Mutating a minibinder against the KmtR regulator

The binder covered one exposed helix of KmtR and reached across to the strands beside it. Along that helix, proline and alanines offered small nonpolar patches among longer polar and positively charged side chains, while the strands added arginine, glutamine and tyrosine. KmtR is a helix-turn-helix transcriptional regulator from Actinomycetes, and the design was a helical minibinder of 66 residues.

Target sequence: MSTPYEGRIPATPERLAAAAGTFDLLSVPGRLHLVWLLAGGESDVTTLSERTGASIPATSQQLAKLRAAGVVSSRREGRRQLYRVDDPHIVTLVQAMFEHIAADGTIALDPDERRPPRRPRFQSAG

Starting binder: MSERKREIIEKKAAVFARYLRREAARHGNEEGVEDEIEELVEALEGMTDEELENFKDDFSDLYVNQ

Here is the predicted structure of the unmutated complex.
Amino acid sequence: MSTPYEGRIPATPERLAAAAGTFDLLSVPGRLHLVWLLAGGESDVTTLSERTGASIPATSQQLAKLRAAGVVSSRREGRRQLYRVDDPHIVTLVQAMFEHIAADGTIALDPDERRPPRRPRFQSAG
Amino acid sequence: MSERKREIIEKKAAVFARYLRREAARHGNEEGVEDEIEELVEALEGMTDEELENFKDDFSDLYVNQ
């Protein structure tokens, strides 16, 4: 006879709280964007600010929030902090969500949903 | 740096520092907090007076989803 949780990870109150906290942190697009960029490699505040278009103070503030919560880590290199994502499961989570969402933000459950909406039927013939 | 600019930076940094120290302690990630506070202060010092007066990044942003 199978146990009640066979094939499923138990949803303990502690697991639910930790997961919800992580989702709460990632619910802000700016923080989500930073996590995704860091998935591609370590980076500092100045570089991340340039890549996101956010100001350096805004970027610094969001990175510190992510680090305080343990989503990213940092190390000092000279006068700069280098940030990184330690947990590959966070990267996998974000990637899975992006692969499910089309560039315009719609949720694409299969390739057939990529047909153009009502549109002019041409891209200018180059 | 003007006395007005210094006062604005100190107030923003104090709010940030209080939040960050609390969250880092809650998660056991206290190492590095002072470096991050210093990093924010340096970033704010690099702003012009106009930029700093228009900077609206405060802790309400953490709890308001955009």
């Amino acid at each position: 006879m199978s146990t009640p949780y066979e094939g499923r990870i138990p949803a303990t109150p502690e697991r639910l709280a930790a997961a919800a906290g992580t989702f709460d942190l990632l619910s802000v697009p700016g923080r989500l964007h930073l996590v995704w960029l860091l998935a591609g490699g370590e980076s500092d505040v100045t570089t991340l600010s340039e890549r996101t278009g956010a100001s350096i103070p805004a970027t610094s503030q969001q990175l510190a929030k992510l680090r305080a919560a343990g989503v990213v880590s940092s190390r000092r290199e000279g006068r700069r902090q280098l940030y990184r994502v330690d947990d590959p499961h966070i990267v996998t989570l974000v990637q899975a969500m992006f692969e499910h969402i089309a560039a315009d933000g719609t949720i694409a459950l299969d390739p057939d949903e990529r047909r153009p909406p009502r549109r002019p039927r041409f891209q200018s013939a180059g | 740096m003007s006395e007005r600019k210094r006062e604005i930076i100190e107030k923003k940094a104090a709010v940030f520092a209080r939040y960050l120290r609390r969250e880092a302690a809650r998660h056991g990630n206290e190492e590095g907090v002072e470096d991050e506070i210093e990093e924010l202060v340096e970033a704010l010092e690099g702003m012009t007076d106009e930029e700093l007066e228009n900077f609206k990044d405060d802790f309400s942003d953490l709890y308001v989803n955009q």

All structures and outcomes here were computed, and none was confirmed by experiment. Each variant was made from the best design so far, the baseline, and compared with it.

In the starting model, the binder's first helix laid F16, Y19, L20 and H27 along the target's Q61, A64, K65, A68 and A69. The following loop hydrogen bonded to the target's R67 and A68. The binder's second helix brought acidic residues to the target's R67, R76 and Y83, and binder residues L40, A43, L44, M47 and F55 gathered around the target's P57.

The first variant, L44E, gave a large predicted loss. L44, in the binder's second helix, had rested against the target's P57, and with glutamate there the complex could not be modelled reliably. A proline ring offers a carboxylate no hydrogen bond, so the likely problem was a charge placed in a greasy cluster.

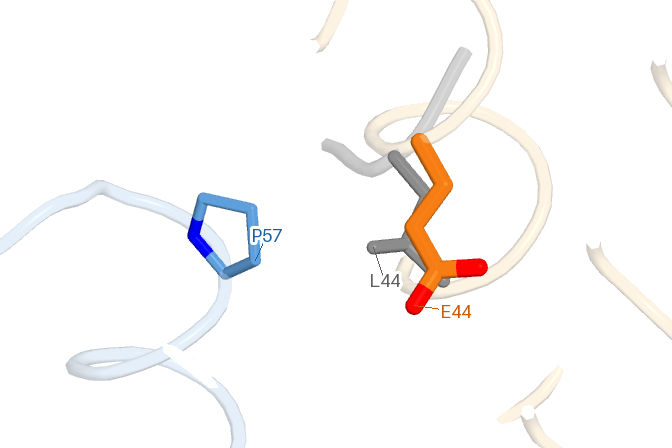
L44E laid onto the earlier pose near the target's P57, with the old side chain in gray, the new one in orange and target residues in blue. Only one of the repeated predictions is pictured each time, with dashes for its possible hydrogen bonds; a bond that most other predictions lack is treated as absent in the text.

With L20V, the modelled interface deteriorated. The leucine had reached from the binder's first helix to the target's A64, whereas the valine variant had no dependable placement on the target. An alanine barely protrudes, so the binder must supply the reach, and valine may have been too short. It also suits a helix less well.

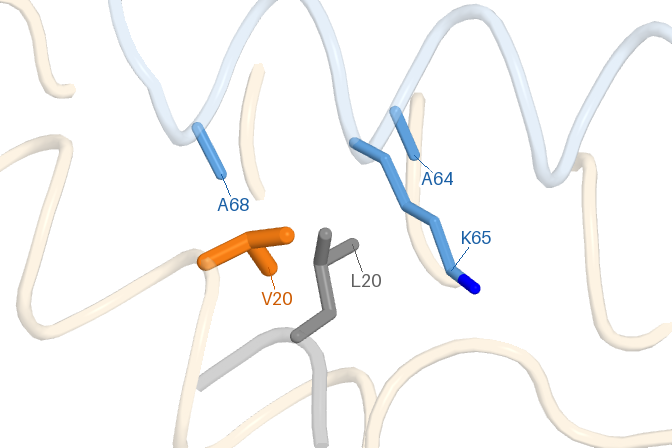
L20V with the target's A64, K65 and A68.

F16H was predicted to be harmful. One turn earlier in the same helix, F16 had lain against the target's Q61 and A64, and the binding arrangement became uncertain after the swap. Histidine keeps a flat ring, but a smaller and more polar one, which probably made a poorer cover for the alanine methyl and the glutamine's carbon chain.

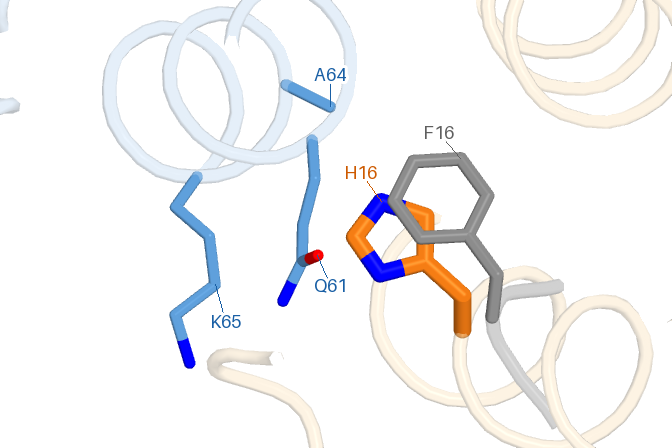
F16H with the target's Q61, A64 and K65.

E23P also came out as a predicted loss. The binder's E23 had only grazed the target's A68, so there was little direct contact to lose, yet the variant had no trustworthy pose. Proline lacks the backbone NH that a helix needs, and it plausibly distorted the first helix, which carried several contacting residues.

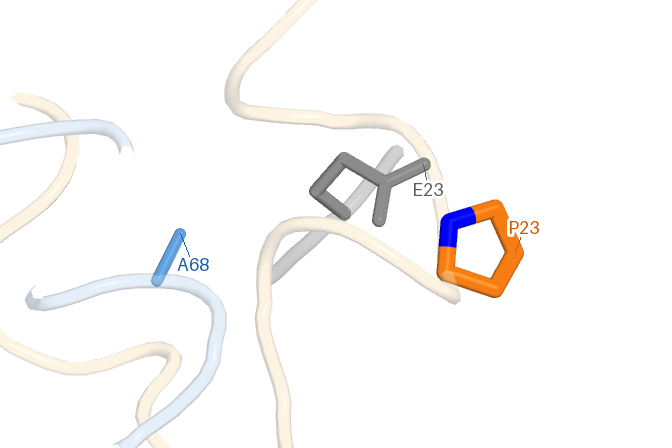
E23P overlaid on the earlier pose, beside the target's A68.

L20F made the modelled interface deteriorate sharply. Where leucine had met the target's A64, phenylalanine left the docking unresolved. Together with the valine result, this suggested that binder position 20 was sensitive to size and shape, since both a smaller and a larger hydrophobic residue fared worse than leucine.

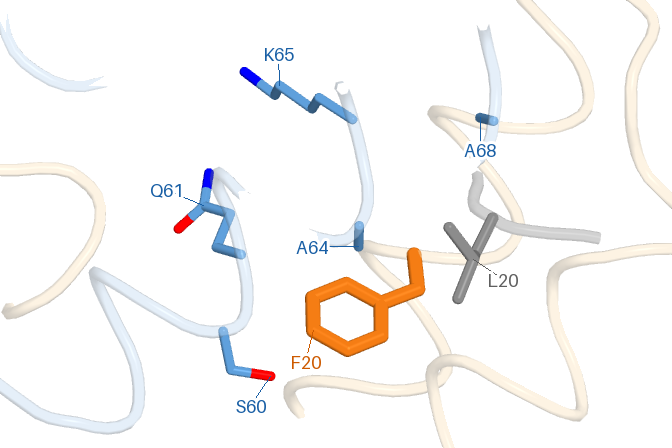
L20F among the target's S60, Q61, A64, K65 and A68.

L44I left the prediction essentially unchanged, and the baseline stayed. Isoleucine only brushed the target's P57, which leucine had packed against. Elsewhere, the binder's L40 picked up the target's S60, while its F16 lost Q61 and A64 and its H27 lost A68. Set beside L44E, this implied that staying nonpolar at position 44 mattered more than a snug fit against the proline.

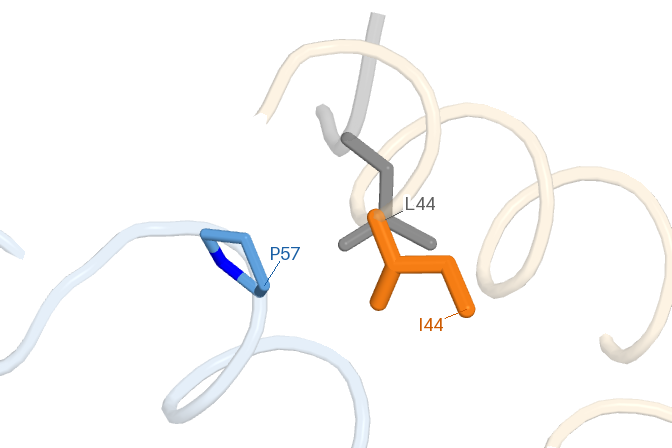
L44I next to the target's P57.

For N29D, the result was a predicted loss. N29, in the loop after the binder's first helix, had hydrogen bonded through its backbone to the target's R67, and had both packed against A68 and hydrogen bonded to that residue's backbone. The aspartate variant could not be placed with confidence. Asparagine can donate a hydrogen bond to a backbone carbonyl and aspartate cannot, which may explain why a negative charge did not help even near an arginine.

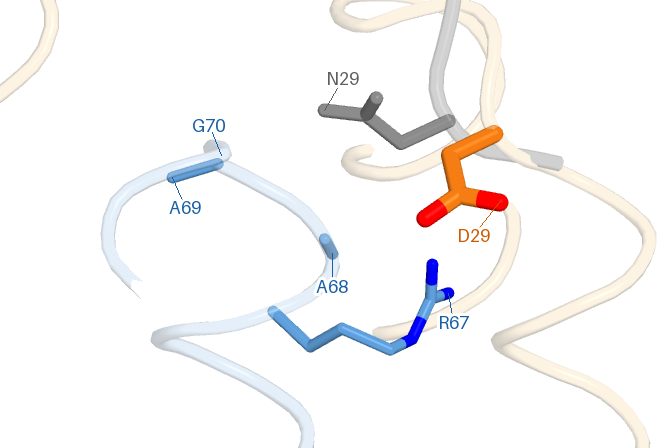
N29D set onto the earlier pose, with the target's R67, A68, A69 and G70.

L62A was predicted to be harmless, though it offered no gain and was not kept. L62, in the binder's C-terminal helix, had leaned on the target's K65, and alanine made no consistent contact with the target. That leucine contact therefore seemed dispensable in the starting design.

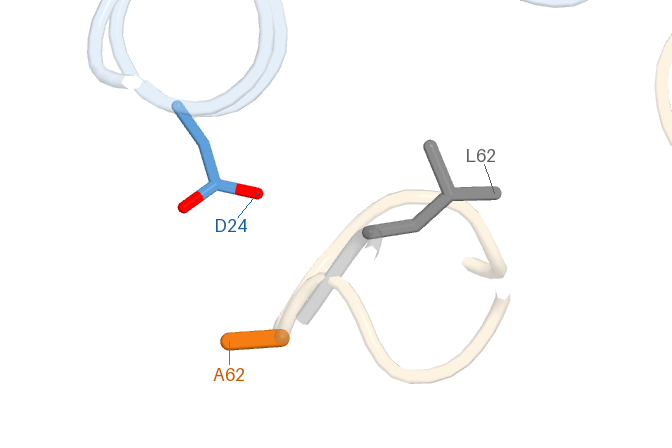
L62A and the target's D24, with the old binder laid onto the new pose.

D35R produced a large predicted gain and became the new baseline. D35, in the binder's second helix, had formed a salt bridge with the target's R76, while the arginine found no steady partner. The whole binder shifted, however. Its F16 and L20 gained the target's K65, and L20 also reached A68, while its H27 lost A68 and its L40 and L44 came off P57. The contacts at position 35 did not explain the gain. One possibility is that giving up the salt bridge let the binder settle into a better position overall.

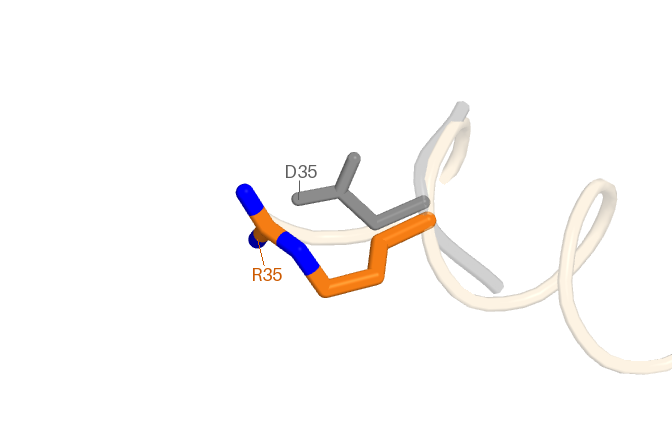
D35R with the old binder laid onto the new pose, where no target residue is close enough to be drawn.

A24S, made on that baseline, was predicted to be very harmful. A24, in the binder's first helix, had only skimmed the target's A68, and serine formed a hydrogen bond to the target's R67. The pose moved again: the binder's L40 and L44 returned to P57, but its L20 lost K65 and A68 and its F59 lost G30. The new bond may have favored a poorer overall fit, and serine is also a weaker helix former than alanine.

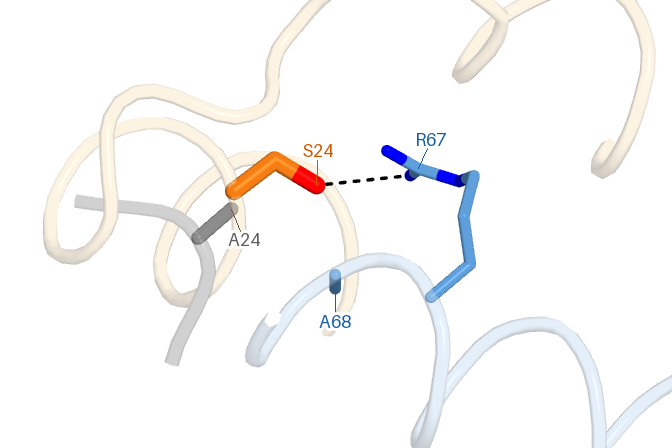
A24S with the target's R67 and A68.

The modelled interface deteriorated greatly with F59I. In this baseline, the binder's loop residue F59 had nestled among the target's G30, L34, T52, A54, A58, T59 and Q62, whereas isoleucine made only glancing contact with Q62. The binder's H27 also lost a hydrogen bond to the backbone of A69, and its R35 came close to the like-charged R76. Although L40 and L44 regained P57, the smaller, branched side chain apparently could not replace the broad ring.

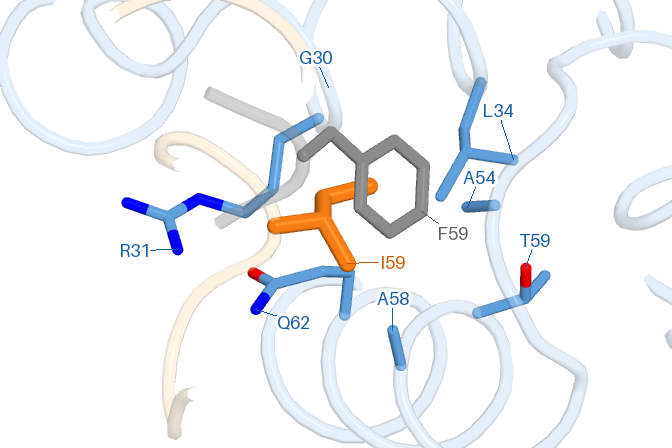
F59I with the target's G30, R31, L34, A54, A58, T59 and Q62.

E36D brought a predicted gain and was carried forward alongside D35R. Both acids, in the binder's second helix, packed against the target's A64 and R67 and formed a salt bridge with R67. The differences lay elsewhere. The binder's R35 gained Q81, and its E39 gained V45 and a hydrogen bond to S60, while its L20 lost K65, its H27 lost the bond to A69 and its F59 lost T52. Keeping the charge on a shorter side chain may have let the helix sit closer to the target.

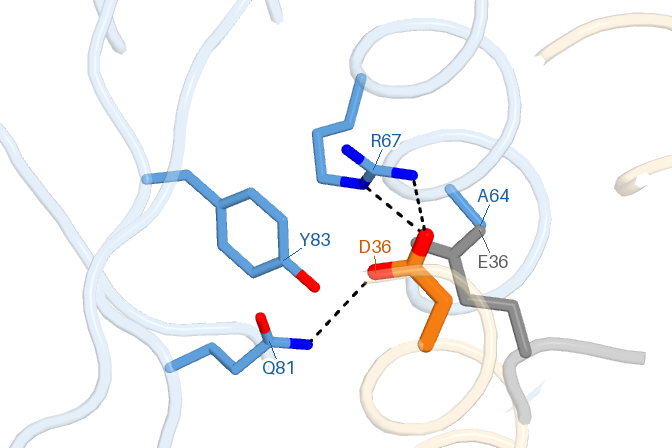
E36D with the target's A64, R67, Q81 and Y83.

A large predicted loss followed from M47K. The methionine, in the loop after the binder's second helix, had touched the target's P57, and lysine still did. Farther away, the binder's E39 traded V45, its packing on Y83 and its hydrogen bond to S60 for contacts with Q81. The retained proline contact did not account for such a loss, but as with L44E, a charge may have been unwelcome in this nonpolar cluster.

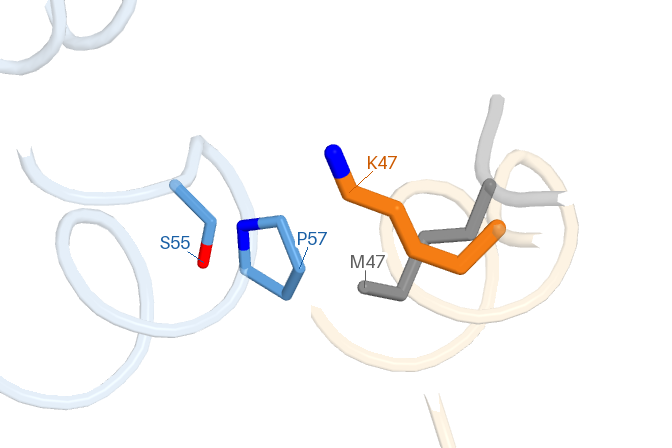
L40's neighbour is omitted here.

L40Y was predicted to be helpful and joined the baseline. Like the leucine, tyrosine in the binder's second helix packed against the target's P57 and Q61 and kept a backbone hydrogen bond to S60, but it added a hydrogen bond to Q61. The binder's D58 also gained K65, while its E39 lost the bond to S60. Tyrosine plausibly suited this mixed patch by offering a ring to the proline and a hydroxyl to the glutamine.

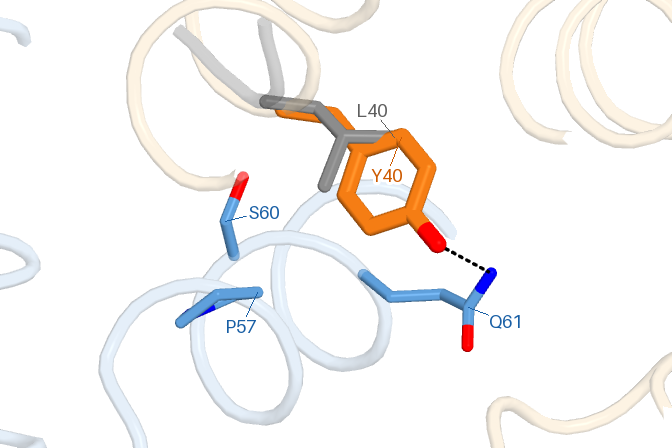
L40Y with the target's P57, S60 and Q61.

E39M made no appreciable predicted difference and was not adopted. E39, on the same binder helix, had packed against the target's V45 and Y83 and hydrogen bonded to Y83, whereas methionine lay against Q81. The binder's R35 also lost R76, its D36 lost a hydrogen bond to Q81 and its Y40 lost the backbone bond to S60. The contacts did not show why these losses cost so little, but the acid was evidently not essential in the model.

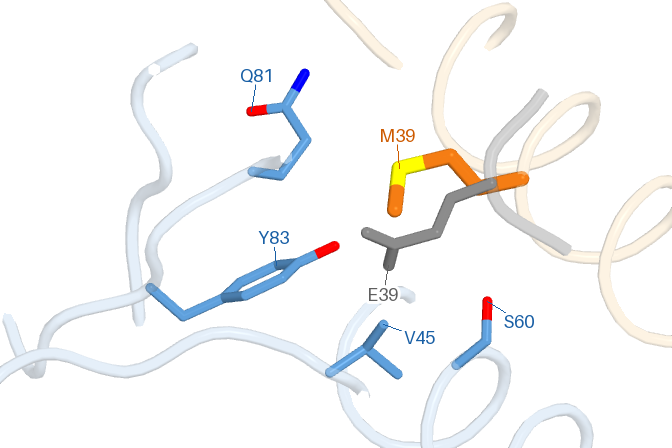
E39M with the target's V45, S60, Q81 and Y83.

With D57L, the modelled interface deteriorated. The binder's loop residue D57 had packed against the target's Q61, which leucine scarcely reached. The binder's D61 gained salt bridges to R31 and K65, and its F16 gained K65, but its D58 lost both packing and a salt bridge with K65, and its Y40 lost P57. Aspartate may have helped shape this loop so that its neighbours met the target properly.

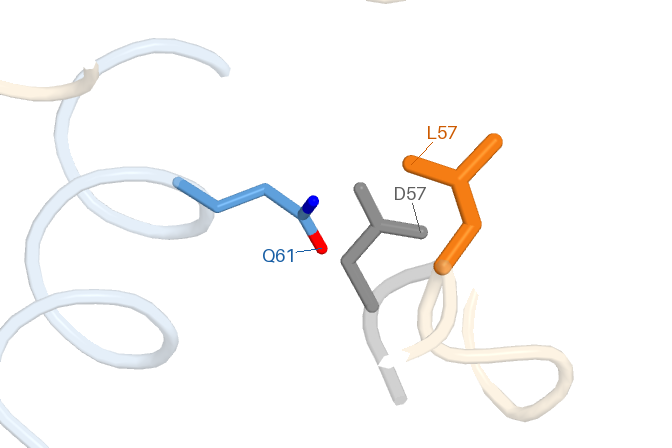
D57L beside the target's Q61.

The best design overall combined D35R, E36D and L40Y. It showed a large predicted gain over the start, and its interface was modelled with confidence.

Final binder: MSERKREIIEKKAAVFARYLRREAARHGNEEGVERDIEEYVEALEGMTDEELENFKDDFSDLYVNQ

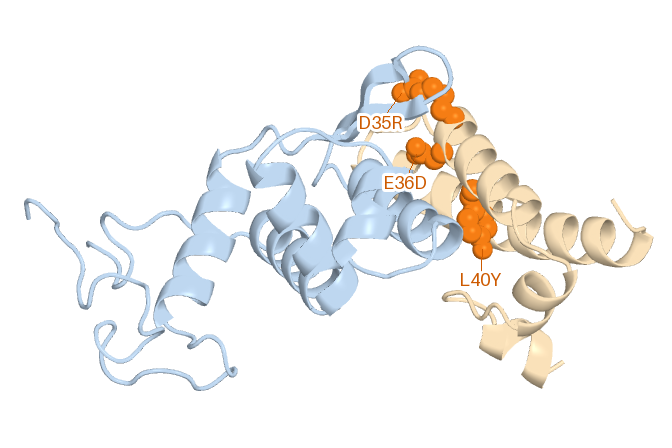
The whole final complex, with the target in pale blue, the binder in pale orange and the side chains that differ from the start as orange spheres.

Against this target, the predictions favored nonpolar cover along the exposed helix, with phenylalanine at binder position 16, leucine at 20 and alanine at 24 facing the target's Q61, A64 and A68. Around the target's P57, they favored methionine at binder position 47, leucine or isoleucine at 44, and a tyrosine at 40 that could also hydrogen bond to Q61. Phenylalanine was preferred at binder position 59, although its partners changed between models and were Q61 and K65 in the final one.

Among the binder's polar positions, the predictions favored asparagine at 29 against the target's A68 backbone, a short acid at 36 for R67, and aspartate at 57 beside Q61. Arginine was preferred to aspartate at 35 and ended up against the target's R76 and Q81, while binder positions 39 and 62 tolerated the substitutions tried. The changes to avoid, by these predictions, were charges at 44 or 47, proline within the first helix, a resized side chain at 20, more polar residues at 16 or 24, and loss of the ring at 59.